# Editing a minibinder against a DUF6318 family protein

The target is a DUF6318 family protein from an unclassified Dermacoccus, or possibly one domain of it.

Target sequence: MSRIASGNASSSKTTSAPSSTSSNTNGQSREFVVPDAAKAHTHEGAKAYARFYLETLGSLDRTPRTGVIPKLSTSACTSCAKQEETIASFVKTNKRVETKDFKIGSTTVRPDSTEDSVVVQVRHSDGGATEFTRGKKTANFPPTNSHVEVRTDWDGRSWKVGEQGVVAD

Starting binder sequence: MSVKSFLRRFGIYDLPDELEDDLEDIFENPKKYLKMSEEEFFREMKKIIKENGVKLSDKLIRKLVRYLKAFLAENIEFLEEE

All structures and outcomes here are computed predictions, not experimental measurements.

## R9->L + Y13->W + E18->S

In the starting binder, the first parent, R9 forms a salt bridge with target D126 and rests on A129 and F141. Y13 lies against target Q83 and Q164, while E18 has no lasting contact.

This candidate is predicted to bind better and becomes the parent. L9 trades the salt bridge for contact with target V97, W13 additionally reaches target L54 and V148, and S18 stays free. Better nonpolar coverage probably helps, though no single edit can be credited.

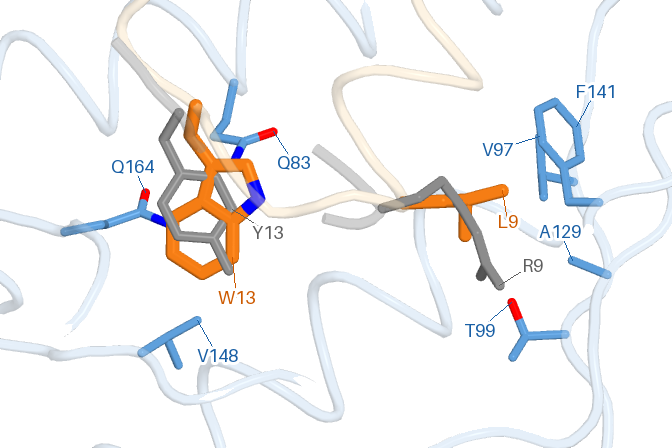
Y13->W and R9->L, with old side chains gray, new ones orange, and target residues including Q83, V97, F141 and Q164 blue. The close-ups each come from a single predicted structure, whose polar contacts are dashed; only those that persist from model to model count as bonds in the text.

## M1->E + E20->W + N75->L

Binder M1 hydrogen-bonds through its backbone to target K95, and E20 pairs with target K82. N75 touches target A139 and N140, bonding to the latter's backbone.

Binding drops sharply, per the model, and the parent stays. E1 only grazes K95, while W20 and L75 keep no stable contact. Losing polar anchors at separate sites likely adds up.

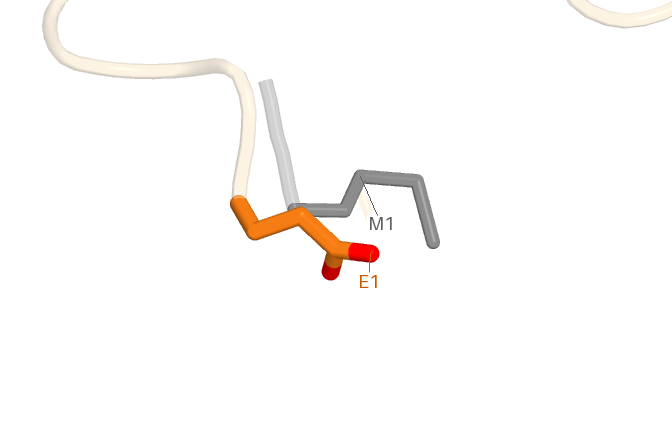
M1->E, with no target residue near enough to draw.

## L60->Q + Y67->F + N75->H

Binder L60 rests on target V166, Y67 on P142 and T144, and N75 holds the N140 backbone.

Swapped into the parent, these edits severely impair predicted binding and are discarded. The model cannot place the binder reliably, so contacts offer no explanation. N75 is replaced in this candidate and the last, making it a suspect.

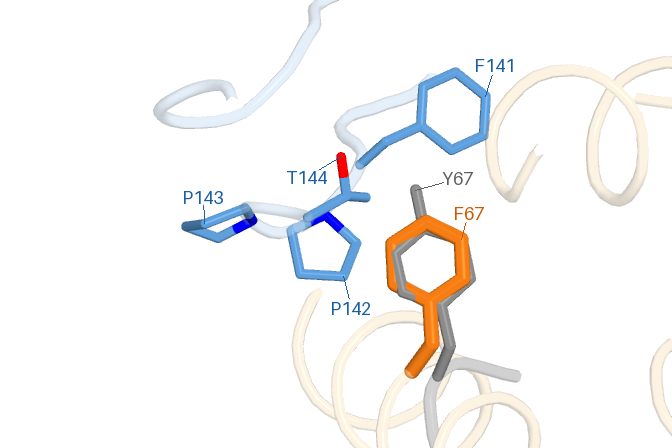
Y67->F beside target F141, P142, P143 and T144.

## R8->M

Binder R8 forms a salt bridge with target D61 and hydrogen-bonds to Q83 and the L57 backbone.

For this variant, the modelled interface binds far worse, so R8 stays. M8 lies against target T86 and F90 instead, and binder M1, S2 and K4 lose their holds on target K95, E131 and S89. The cost may come from this wider loosening of the N-terminus as much as from the missing charge.

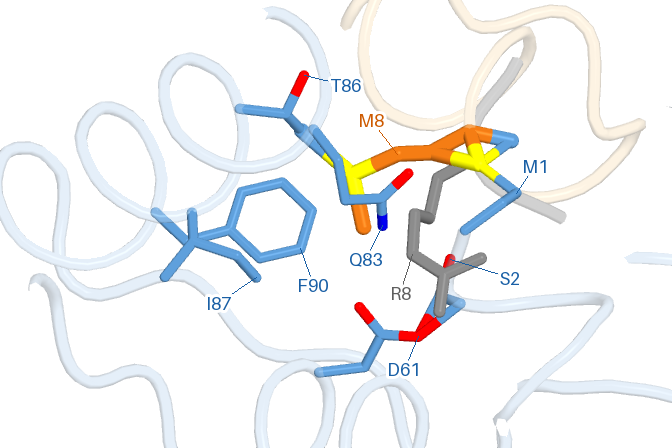
R8->M among target D61, Q83, T86, I87 and F90.

## M1->S

Binder M1 uses its backbone to hydrogen-bond with target K95.

With serine here, binding rises, per the model, and the edit is carried forward. S1 makes the same bond, so the contacts do not explain the gain.

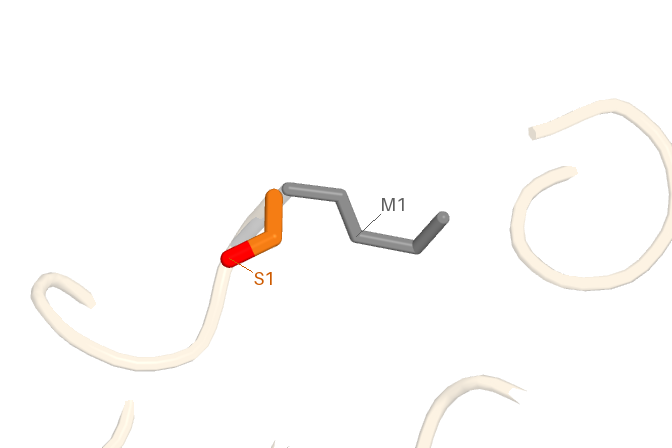
M1->S, with no target residue within drawing range.

## S5->T + R8->M + E82->Q

Binder S5 hydrogen-bonds to target E131 and touches F141. R8 engages target L57 and D61, and binder E82 has no regular partner.

Together the edits leave predicted binding about the same, and the parent stands. T5 keeps the E131 bond and adds target F90, M8 meets target D61, Q83 and F90, and Q82 stays free. The N-terminal hydrogen bonds survive this time, suggesting that the cost of R8->M depends on its surroundings.

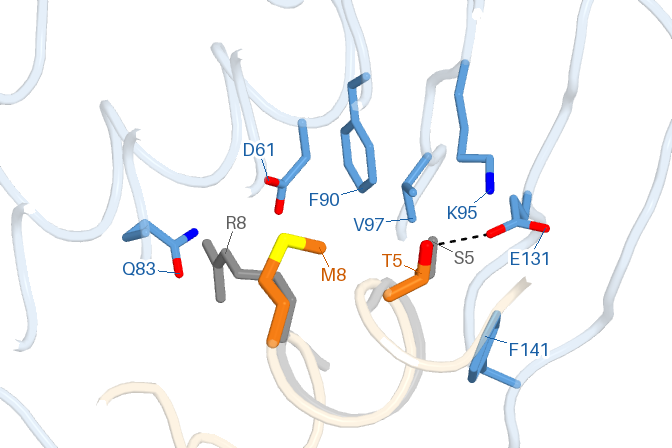
R8->M and S5->T near target D61, Q83, F90, E131 and F141.

## R8->K + G11->K + A70->M

Binder R8 pairs with target D61, G11 skims target S146, V148 and V166, and A70 touches target P142.

This candidate is expected to bind much like the parent and is not kept. K8 preserves the salt bridge, K11 reaches target H124, V148 and V166, and M70 remains on P142. Lysine's positive charge plausibly lets it stand in for arginine.

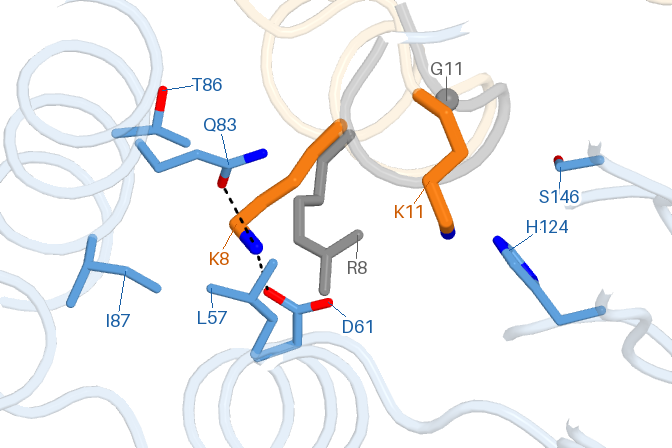
R8->K and G11->K with target D61, Q83, T86, H124 and S146.

## S5->T + E74->M + F78->A

Binder S5 contacts target E131 and F141, E74 touches target N140, and F78 covers target K137, T138 and A139.

Modelled binding rises, and this candidate becomes the parent. T5 again adds target F90 while bonding to E131. M74 spreads across target N140, F141 and P142, whereas A78 leaves the interface. Binder G11 also gains a backbone bond to target V166. Methionine probably suits the phenylalanine and proline rings better than a charged glutamate, but the edits are not separated.

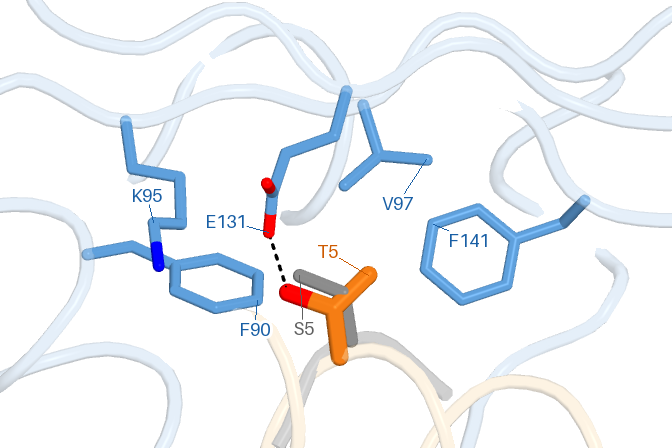
S5->T among target F90, K95, V97, E131 and F141.

## L7->I + G11->E + L60->I

Binder L7 has no persistent contact. G11 bonds backbone to backbone with target V166, which L60 also touches.

Introduced into the parent, these edits hardly alter predicted binding and are left behind. I7 stays free, E11 bonds to target H124 and Q164 instead of V166, and I60 shifts to target A168. The new contacts may simply offset the old.

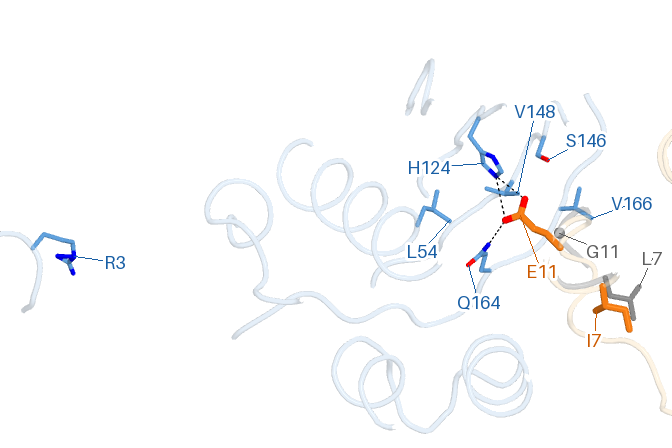
G11->E and L7->I, with target H124, V148, Q164 and V166.

## T5->I + G11->I + A70->D

Binder T5 hydrogen-bonds to target E131 beside F90 and F141. G11 holds the target V166 backbone, and A70 sits on target P142.

The resulting interface is predicted to bind far worse, and the parent is retained. I5 has no hydroxyl for E131, I11 loses the V166 bond, and D70 puts a charge against P142. Binder S1, S2 and F6 also lose their contacts. A loosened N-terminus and a poorly placed charge are both plausible causes.

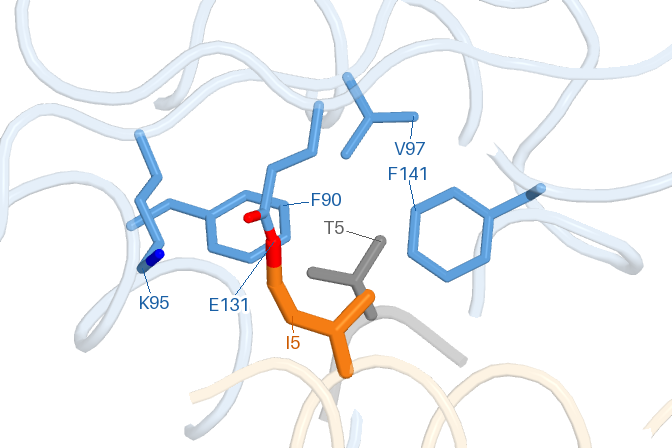
T5->I beside target F90, K95, V97, E131 and F141.

## F6->Y + L9->K + W13->F

Binder F6 leans on target F141, L9 on V97 and F141, and W13 on Q83 and Q164.

Binding drops, per the model, so none of these edits is kept. Y6 only brushes F141, K9 exchanges V97 for A129 and a salt bridge with target D126, and F13 keeps tryptophan's partners. As in the first candidate, the better design has leucine at position 9, hinting that nonpolar contact outweighs that salt bridge.

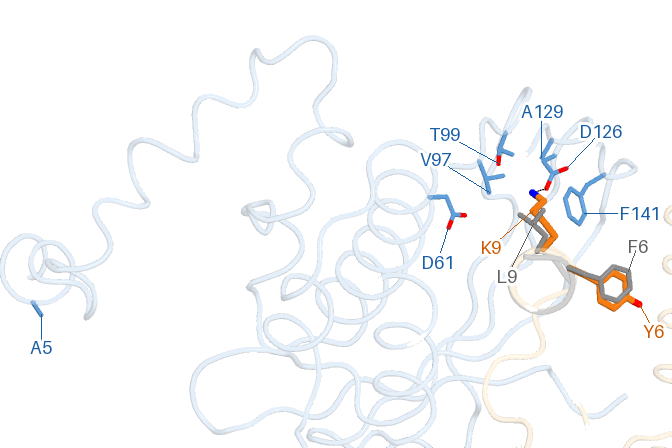
L9->K and F6->Y near target V97, D126, A129 and F141.

## L60->M

Binder L60 lies against target V166.

Swapped into the parent, methionine leaves computed binding essentially unchanged, and L60 stays. M60 touches the same valine, which probably accepts either nonpolar side chain.

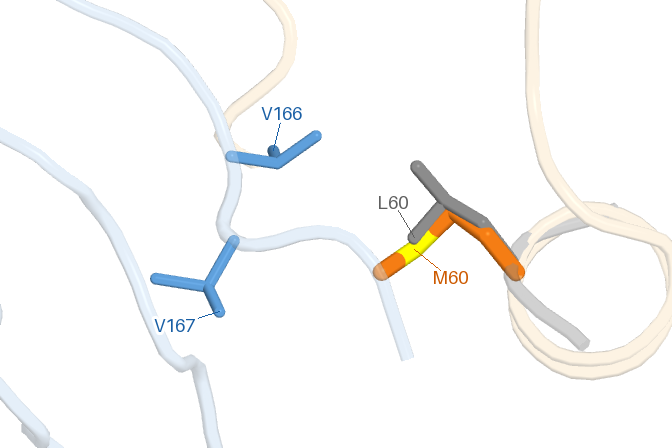
L60->M next to target V166 and V167.

## G11->N + F71->H + N75->H

Binder G11 bonds to the target V166 backbone, and F71 covers target F141 and P142. N75 touches target A139 and bonds to the N140 backbone.

This variant is predicted to bind worse and is set aside. N11 bonds to target H124 and S146. H71 takes over bonding to N140 but loses P142, while H75 disengages. Histidine may be too polar to replace phenylalanine here, and it does not reproduce asparagine's contacts.

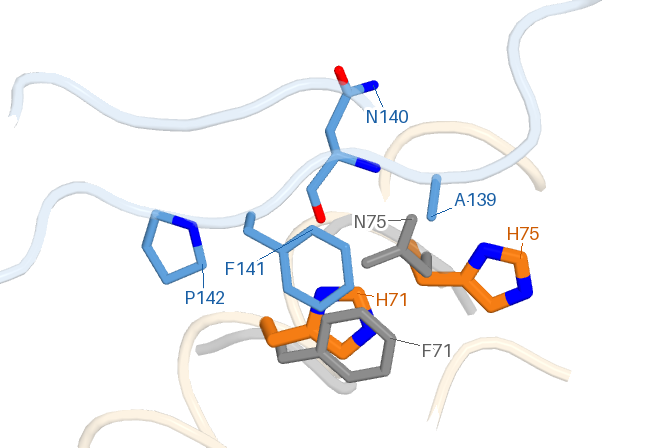
F71->H and N75->H along target A139, N140, F141 and P142.

## G11->N

In the parent, binder G11 makes its backbone bond with target V166.

With this edit alone, binding holds steady, per the model, and glycine stays. N11 instead bonds to target S146 and touches V148. The previous drop therefore probably comes from one or both histidines.

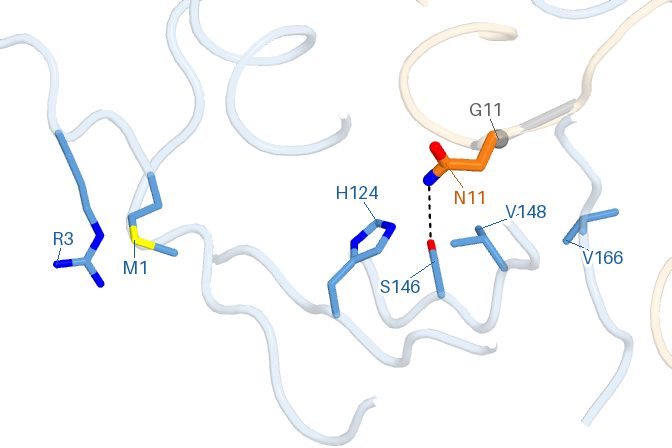
G11->N near target H124, S146, V148 and V166.

## T5->S + D14->E + K63->I

Binder T5 contacts target F90, E131 and F141. D14 bonds to target T78 and touches S79, and K63 bonds to the target N145 backbone.

These edits make little difference to predicted binding and are not adopted. S5 loses F90 but keeps the E131 bond. E14 retains its partners while approaching the like-charged target E163, and I63 loses contact. The N145 bond thus appears dispensable here.

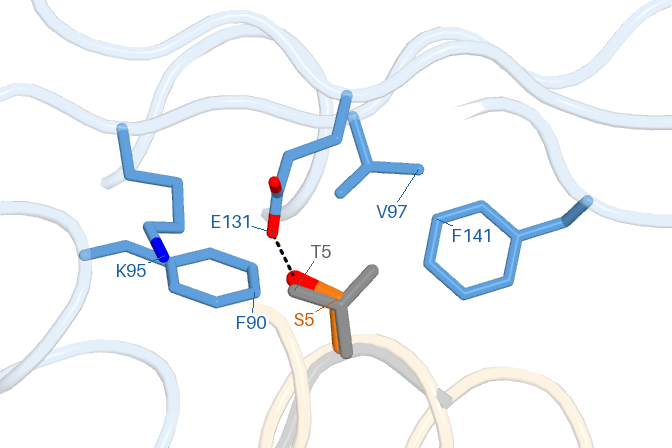
T5->S with target F90, K95, V97, E131 and F141.

## T5->S + G11->Q + D25->K

Binder T5 bonds to target E131 beside F90 and F141, G11 bonds to target V166, and D25 has no steady partner.

The modelled interface binds about as well as the parent's, and the parent remains. S5 again keeps the E131 bond, and K25 stays free. Q11 preserves the V166 bond and adds bonds to target H124 and Q164. These may earn little because they replace bonds to water.

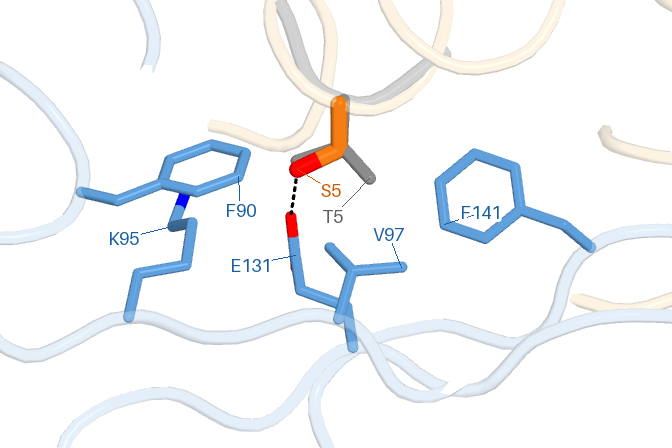
T5->S facing target F90, V97, E131 and F141.

## R8->F + W13->Y + D17->W

Binder R8 pairs with target D61, W13 rests on target Q83 and Q164, and D17 pairs with target K82.

Predicted binding holds steady, so the parent is unchanged. F8 lies across target L57, D61, Q83, T86 and I87. Y13 bonds to Q83 and extends to target S79, K82 and G165, while W17 disengages. Broader packing may compensate for the lost salt bridges.

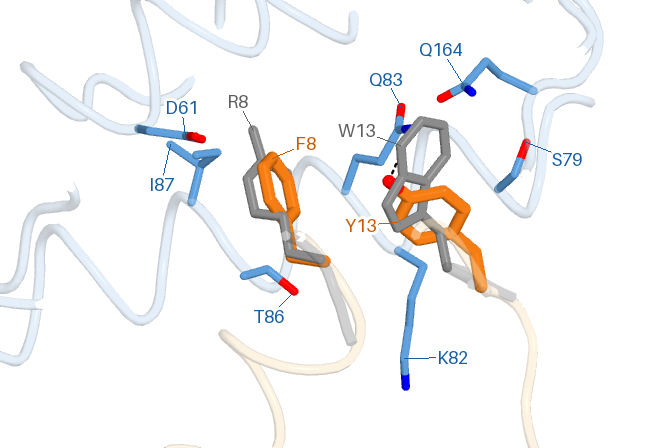
R8->F and W13->Y among target D61, S79, K82, Q83, T86, I87 and Q164.

## The final design

The best design carries M1->S + S5->T + R9->L + Y13->W + E18->S + E74->M + F78->A. It is predicted to bind far better than the start, with a confidently modelled interface.

Final binder sequence: SSVKTFLRLFGIWDLPDSLEDDLEDIFENPKKYLKMSEEEFFREMKKIIKENGVKLSDKLIRKLVRYLKAFLAMNIEALEEE

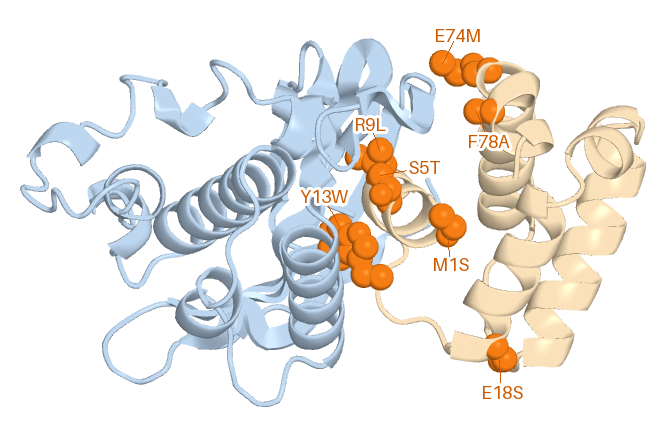
The final complex, with the target pale blue, the binder pale orange, and side chains that differ from the start as orange spheres.

## What this target wants

The predictions favor nonpolar coverage around target F141 and P142, supplied from the binder's first helix by F6 and L9 and from its last by Y67, A70, F71 and M74. They also favor serine at binder position 1, serine or threonine at 5 to bond with target E131, and asparagine at 75 for the target N140 backbone.

Binder position 13 suits tryptophan or tyrosine against target Q83 and Q164, and 60 suits a nonpolar side chain near target V166. Position 11 tolerates glycine or several polar residues. At 8, arginine or lysine pairs with target D61. Uncharged replacements there hold up alongside other edits, but methionine alone is costly in the parent where it is tested.

The predictions argue against replacing N75, removing the hydroxyl at 5, and putting charged or more polar groups at binder positions 6, 9, 70 or 71. Each of these warnings rests on combined edits, so it is an inference rather than an isolated effect.